Side-chain swaps in a minibinder for a dipteran ADF-H protein

The target was an ADF-H domain-containing protein from Diptera, possibly just one domain of it: LNLVLEKNCYIIPVSHWFYQLQTMTEAQICDISPEAKEEISKFRFRRNASNTALILKIDREKQLVTVDELLDDVAVEDLQEQLPSHQPRYIIYSYKMVHDDSRISYPMCFIFYTPRDSQMELCMLYAKTRMALQREADLTRYYEIRELDDMTEDWLREKLR

The starting design was a three-helix minibinder of 63 residues: PSEEARRRLQRLMRRAQEAMRRDPEKGEELPAEVFNLVDEVARNGGSASAILDALEDILNAYD

The two are predicted to dock like this:
Amino acid sequence: LNLVLEKNCYIIPVSHWFYQLQTMTEAQICDISPEAKEEISKFRFRRNASNTALILKIDREKQLVTVDELLDDVAVEDLQEQLPSHQPRYIIYSYKMVHDDSRISYPMCFIFYTPRDSQMELCMLYAKTRMALQREADLTRYYEIRELDDMTEDWLREKLR
Amino acid sequence: PSEEARRRLQRLMRRAQEAMRRDPEKGEELPAEVFNLVDEVARNGGSASAILDALEDILNAYD
Repeated sequence: LNLVLEKNCYIIPVSHWFYQLQTMTEAQICDISPEAKEEISKFRFRRNASNTALILKIDREKQLVTVDELLDDVAVEDLQEQLPSHQPRYIIYSYKMVHDDSRISYPMCFIFYTPRDSQMELCMLYAKTRMALQREADLTRYYEIRELDDMTEDWLREKLR
Repeated sequence: PSEEARRRLQRLMRRAQEAMRRDPEKGEELPAEVFNLVDEVARNGGSASAILDALEDILNAYD
């Protein structure tokens, strides 16, 4: 059995989870790299950018939020292919939204992807750093997702309603 | 600061181990409940004191 694949804590002693809590209470917030800040700023200047994603990750060695990918012309479902199954990511997504009354808008969303299979220390680092990054991006549309299959245009349209 | 939080966590761990020894059938649920807290903290973050308070709340059910 691969203990990492079993989320059932009955095999792992309770002391292991206490150790994880200890490392989580001690985790530090990462800074945002100058490159990432510049890309966030450029993203905010793009008028009417349709279906564009800025994917950000934490470089643990440098303890910095860095750019993972900048994608043009990417559908919400296509983001699934760009995201790792076992690591979190931050996504700033500019969505071309055609409303029921045919108005077009370009809402910009901050999406926090936190897959259930991620290492717990890594998840904590991303969670603690999220608020600083969200403030840097100055985005109020904040959504969380844990399952790649849930990341669909229907899901996003429901969040934006 | 962090030394006080570490000592509090160690005391709570000893409480958990004692509860599991005292009532093995009821105590079997403790690892899952602590893991659920770990998972929640990994998603949402939290201050050291909020995390320790939540852990103590879990353990209070096992007095």

The site included two helical stretches of the target, around V14 to E26 and M120 to M131, along with nearby strands and loops. Every structure and binding effect described here was predicted by computation, and none was measured. Each step applied a few swaps to the best binder so far, called the current lead.

The first step made L9F and L12A in helix 1. The starting design had no reliable pose, so neither leucine had clear partners. The predicted effect was negative. The variant did not settle either, leaving no contacts to explain why.

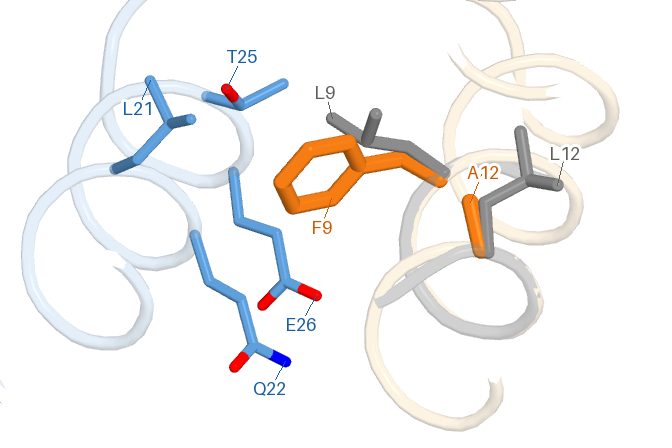
L9F and L12A near target L21, Q22 and T25, with old side chains gray, new ones orange and target residues blue. The close-ups each come from a single predicted structure, whose polar contacts are dashed; the description keeps to bonds found in a majority of the models.

Next came M13E and E40R, again at positions without defined contacts. This had a positive predicted effect, and the variant became the current lead. A pose emerged with binder E13 against target F18, while binder R40 found no stable partner. Glutamate's carbon stem can rest on an aromatic ring, though neither swap was tested alone.

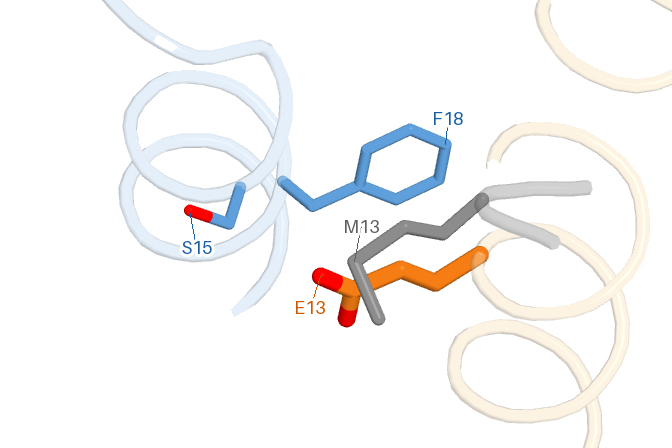
M13E beside target S15 and F18.

V38I, D39S and A48M followed. The valine had nestled among target W17, Q20, L21, M24 and M120, the alanine had met target T25, and the aspartate had been free. The predicted effect was strongly negative. The pose became uncertain, perhaps because isoleucine crowded a snug space.

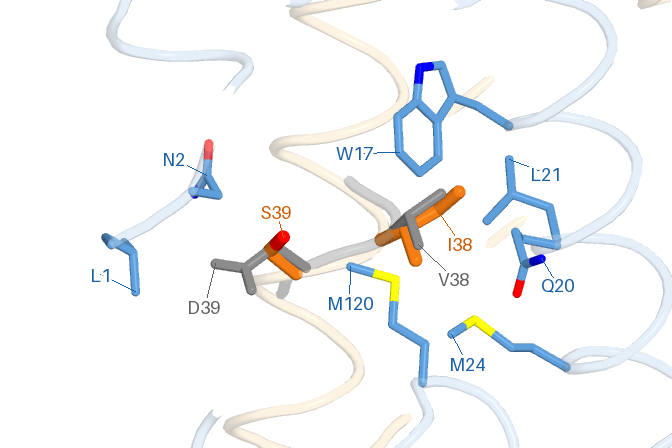
V38I and D39S overlaid near target W17, L21 and M120.

E13L and Q17M replaced the glutamate on target F18 and a glutamine grazing target V14 and S15. The prediction was sharply negative. No dependable pose remained, suggesting that greasier side chains were not enough here.

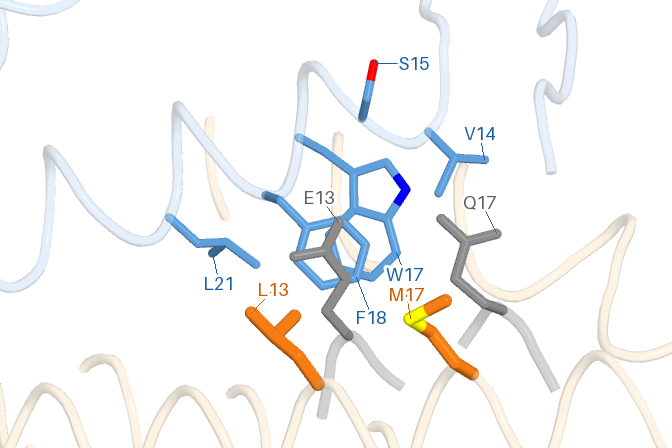
E13L and Q17M with target V14, S15 and F18.

R6Y, E13F and L55M changed an arginine brushing target Q22 and E26, that same glutamate, and a leucine on target F18 and L21. A large negative effect was predicted. The binder could no longer be placed reliably, so the cause stayed unclear.

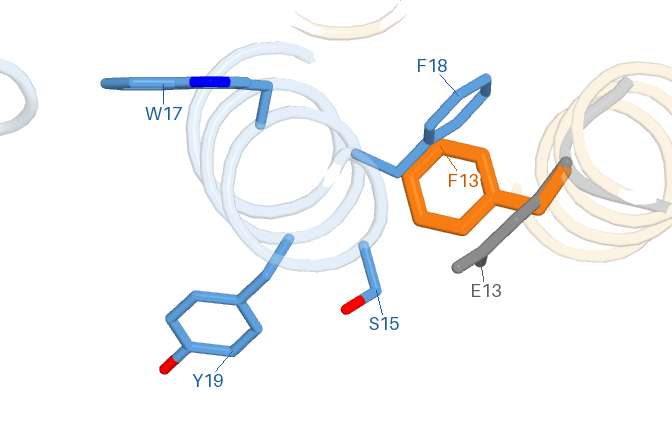
E13F overlaid near target S15, W17 and F18.

A32K, F35W and V43's introduction through R43V all fell in helix 2. The alanine had touched target C9, the phenylalanine target W17 and M120, and the arginine target R146. The predicted effect was strongly positive, and all three swaps were kept. Binder W35 lay against target L3, C9 and W17, binder V43 met target E144 and R146, and binder D39 gained a salt bridge to target R116. Removing repulsion between two arginines and adding a broader ring may both have helped.

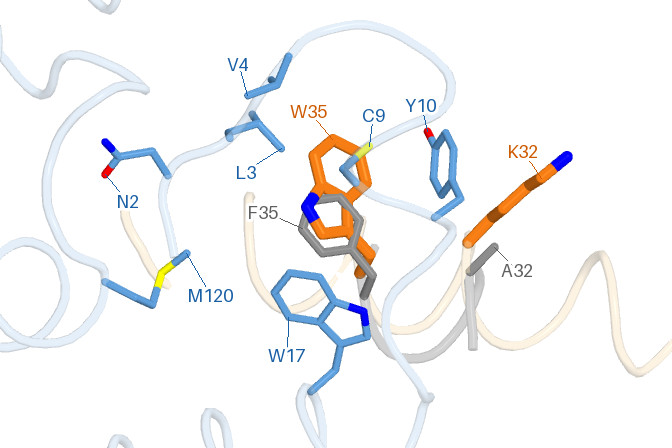
F35W and A32K with target L3, C9, Y10 and W17.

E13S and W35K replaced the glutamate, now on target S15 and F18, and the new tryptophan. The computed effect was heavily negative. Serine kept only target F18 and lysine only target W17, while binder D39 lost its salt bridges to target R116 and R146. A slender, charged lysine probably could not replace the ring's surface.

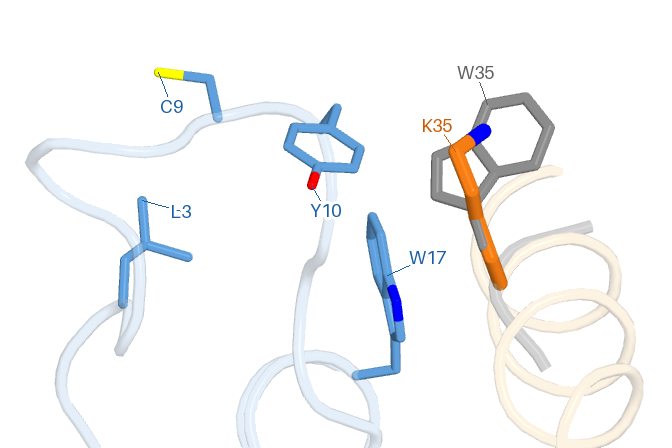
W35K beside target L3, C9 and W17.

P1M, D39F and V43S altered an unengaged proline, the bridging aspartate and the valine on target E144 and R146. The predicted effect was negative by a wide margin. The binder shifted, setting its F39 on target F112, T114, C123 and A127, while its S43 hydrogen-bonded to target R130. These gains apparently did not offset losses such as the salt bridges and binder W35's contact with target W17.

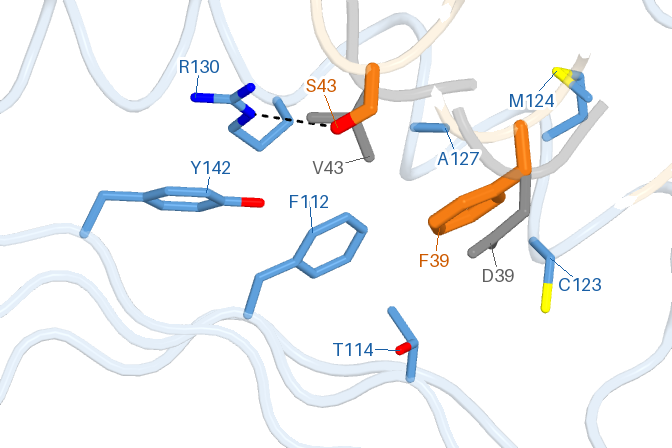
V43S and D39F overlaid near target F112, C123, A127 and R130.

M20V and V38G trimmed a methionine on target V14 and a valine on target W17, L21 and M120. The prediction came out strongly negative, with no settled pose. Glycine likely removed packing and loosened the helix.

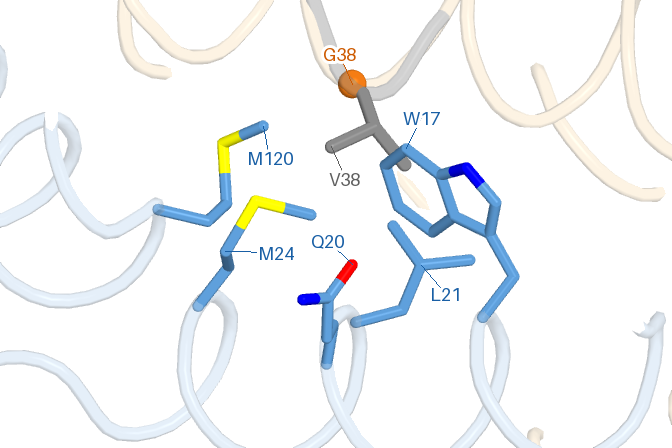
V38G facing target W17, L21 and M120.

W35M, D39F and V43S replaced the tryptophan on target L3, C9 and W17, the bridging aspartate and the valine by target E144. The predicted effect was large and negative. The pose was lost, plausibly because several supports on helix 2 changed together.

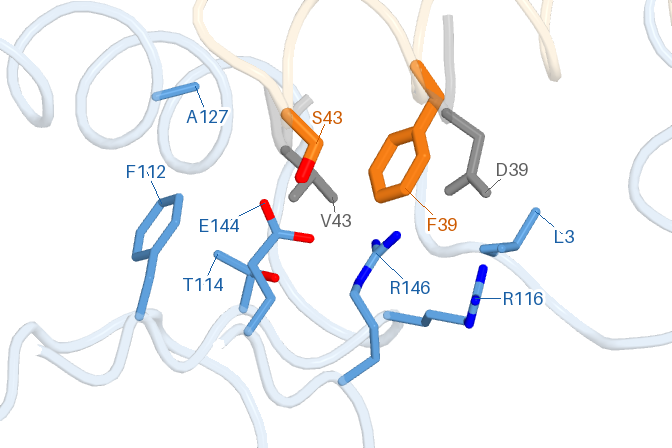
V43S and D39F overlaid near target R116, E144 and R146.

K32G, W35K and V43M changed a lysine skimming target Y10, plus the same tryptophan and valine. The modelled effect was strongly negative. Methionine preserved the valine's contacts, but binder K35 reached only target W17 and binder D39's bridges vanished, again implicating the missing tryptophan.

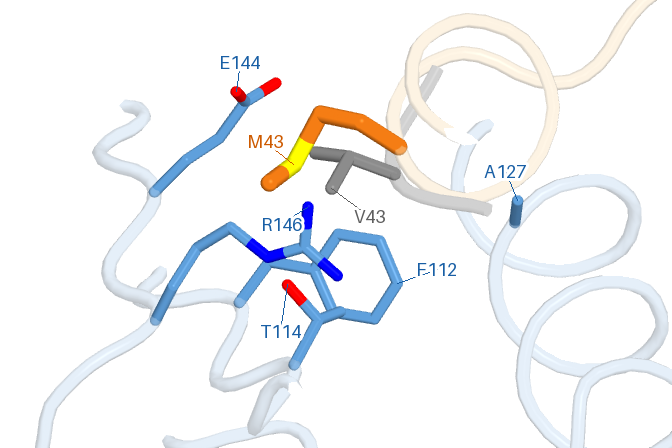
V43M beside target E144 and R146.

In helix 3, I51K and L55A replaced an isoleucine on target T25 and a leucine on target F18 and L21. The predicted effect was steeply negative. No convincing pose survived, probably reflecting lost hydrophobic packing at the interface or within the binder.

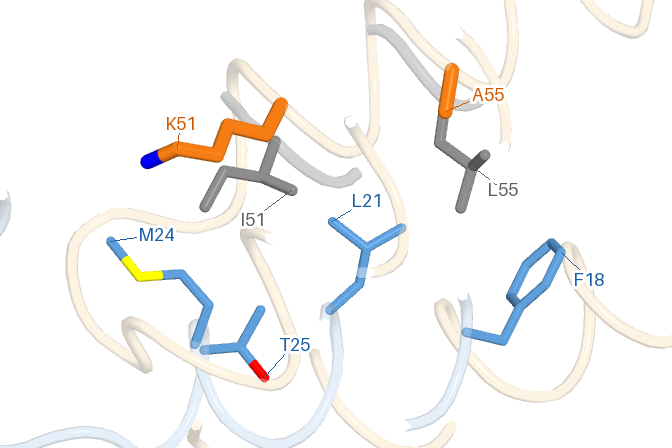
I51K and L55A overlaid near target F18, L21 and T25.

L9F, E13N and W35M changed a leucine on target F18, L21 and Q22, the glutamate on target S15 and F18, and the tryptophan. Together they had a strongly negative predicted effect. Asparagine kept the glutamate's partners, but phenylalanine lost target F18 and methionine held only target W17. The tryptophan's absence was again a likely cause.

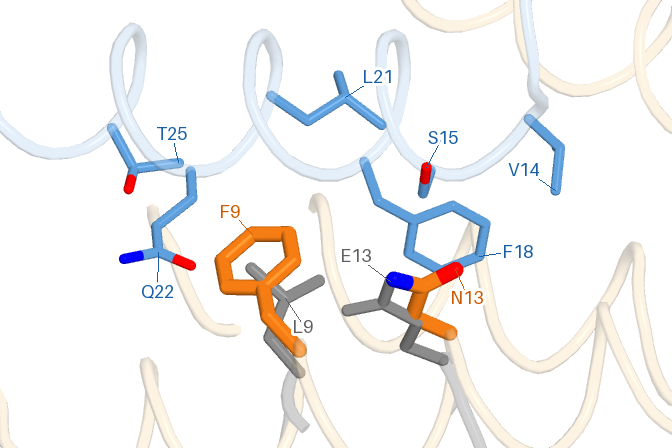
L9F and E13N with target S15, F18, L21 and Q22.

P1M and L9F revisited the free proline and that same leucine. The predicted effect was positive, making this the current lead. Binder M1 reached target Q22, and binder F9 covered target L21, Q22 and T25, while binder L12 picked up target F18. Wider coverage of this helix may explain the gain, although both swaps had also appeared in losing combinations.

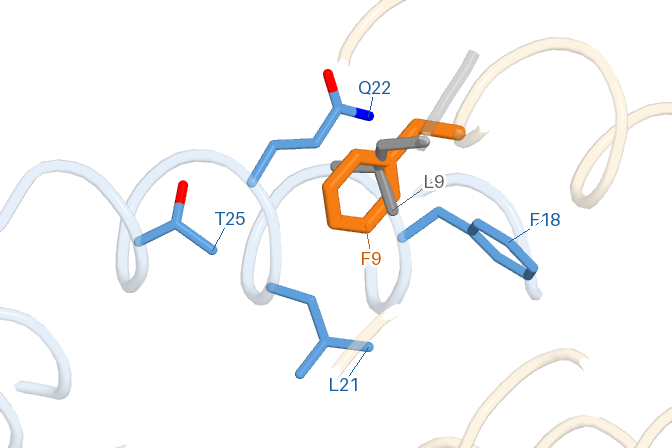
L9F with target F18, L21, Q22 and T25.

W35M, V43S and I51T replaced the tryptophan on target C9 and W17, the valine on target E144 and R146, and the isoleucine now on target L21. The prediction was heavily negative. The binder had no clear placement, perhaps because it had shed too much nonpolar surface.

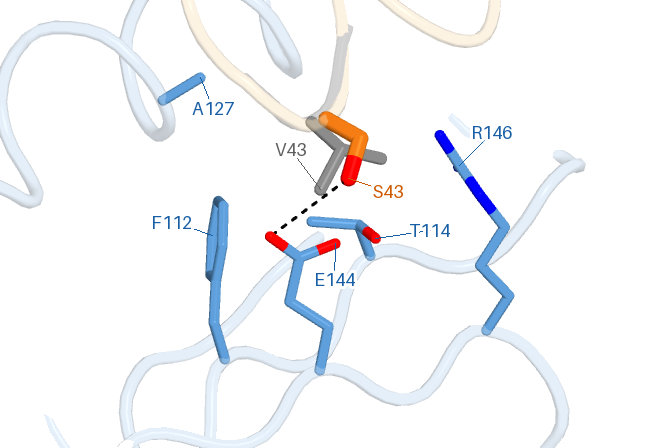
V43S near target F112, E144 and R146.

R6F, A42F and L55M changed the arginine near target Q22 and E26, an alanine on target C123, and the leucine on target F18 and L21. A strongly negative effect was predicted, without a trustworthy pose. A rigid ring at binder position 42 may have fitted badly, but L55M had also featured in an earlier loss.

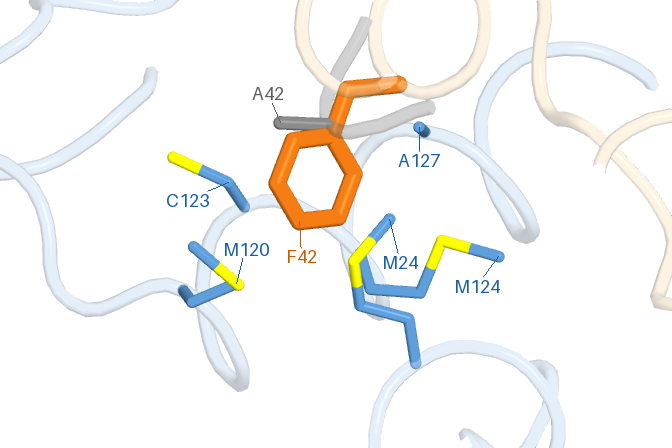
A42F near target M120, C123 and M124.

M20V, D39F and A42L replaced the methionine on target V14, the aspartate bridging target R116 and R146, and the alanine on target C123. The predicted effect was positive, and the variant took over as the current lead. In a shifted pose, binder F39 lay on target F112, T114, C123, M124 and A127, binder L42 met target M124, A127 and K128, and binder V20 retained target V14. Hydrophobic packing seemingly repaid the lost salt bridges. D39F had previously lost alongside V43S, so its neighbors probably mattered.

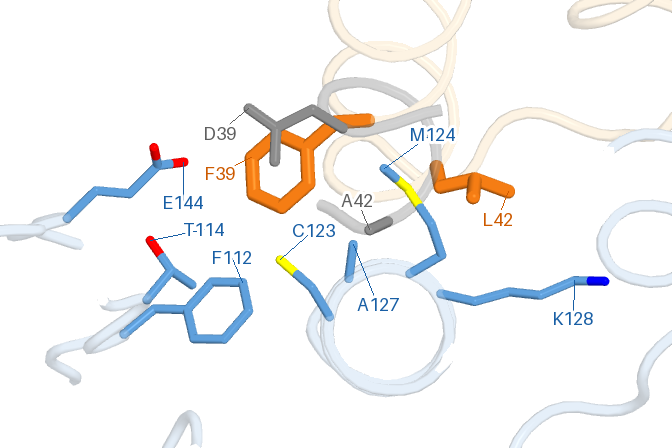
D39F and A42L overlaid near target F112, C123, M124, A127 and K128.

E28Y, V38A and F39L changed a glutamate grazing target I11, the valine on target L21 and the newly placed phenylalanine. The predicted effect was strongly negative. Tyrosine gained target Y10 and I11, but alanine only brushed the target, and leucine kept just target C123 and M124. The smaller side chains likely left the interface underfilled.

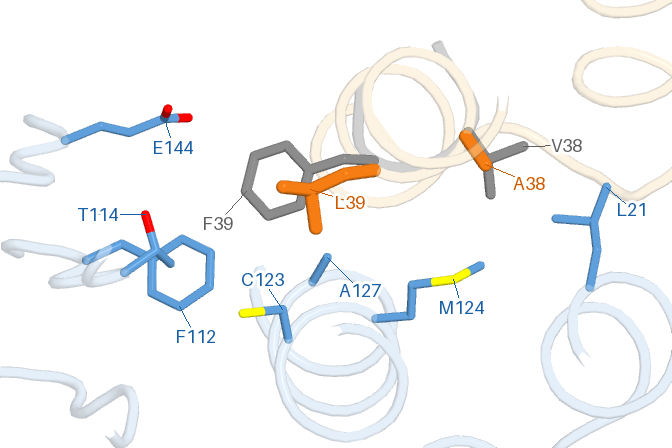
F39L and V38A with target L21, F112, C123 and M124.

The best design carried P1M, L9F, M13E, M20V, A32K, F35W, D39F, E40R, A42L and R43V. It had a confidently modelled interface, and the predicted effect relative to the start was strongly positive. Its sequence was: MSEEARRRFQRLERRAQEAVRRDPEKGEELPKEVWNLVFRVLVNGGSASAILDALEDILNAYD

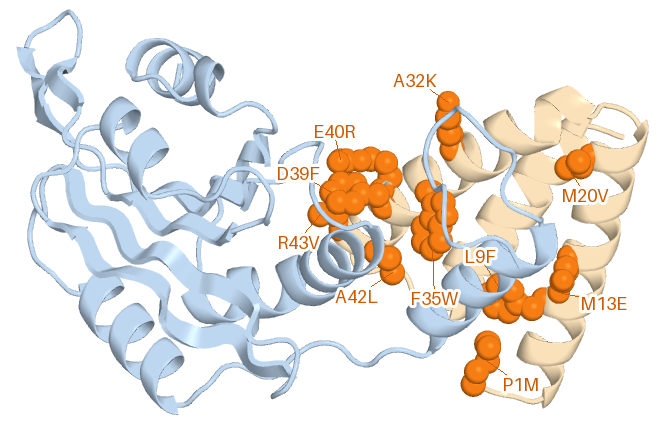
The final complex, with the target pale blue, the binder pale orange and side chains changed from the start as orange spheres.

For this target, the predictions favored a broad hydrophobic face on binder helix 2. That meant tryptophan at 35, which ended up among target Q20, L21, M24, M120 and M124, and a compact valine at 38 against target L21. Phenylalanine at 39, leucine at 42 and valine at 43 together covered the patch around target F112, M124 and A127, while binder L30, P31 and V34 lay against target W17.

From the other helices, binder F9, L12, E13, A16 and L55 surrounded target F18, and binder I51 met target T25. Charge was complementary at the edges, with binder R6 and R40 pairing with target E26 and E144 respectively. The predictions disfavored variants that replaced binder W35 or E13, resized V38, shrank F39, altered L55, or put polar side chains at 43 or 51. Because those swaps came in groups, each is a caution rather than an isolated cause.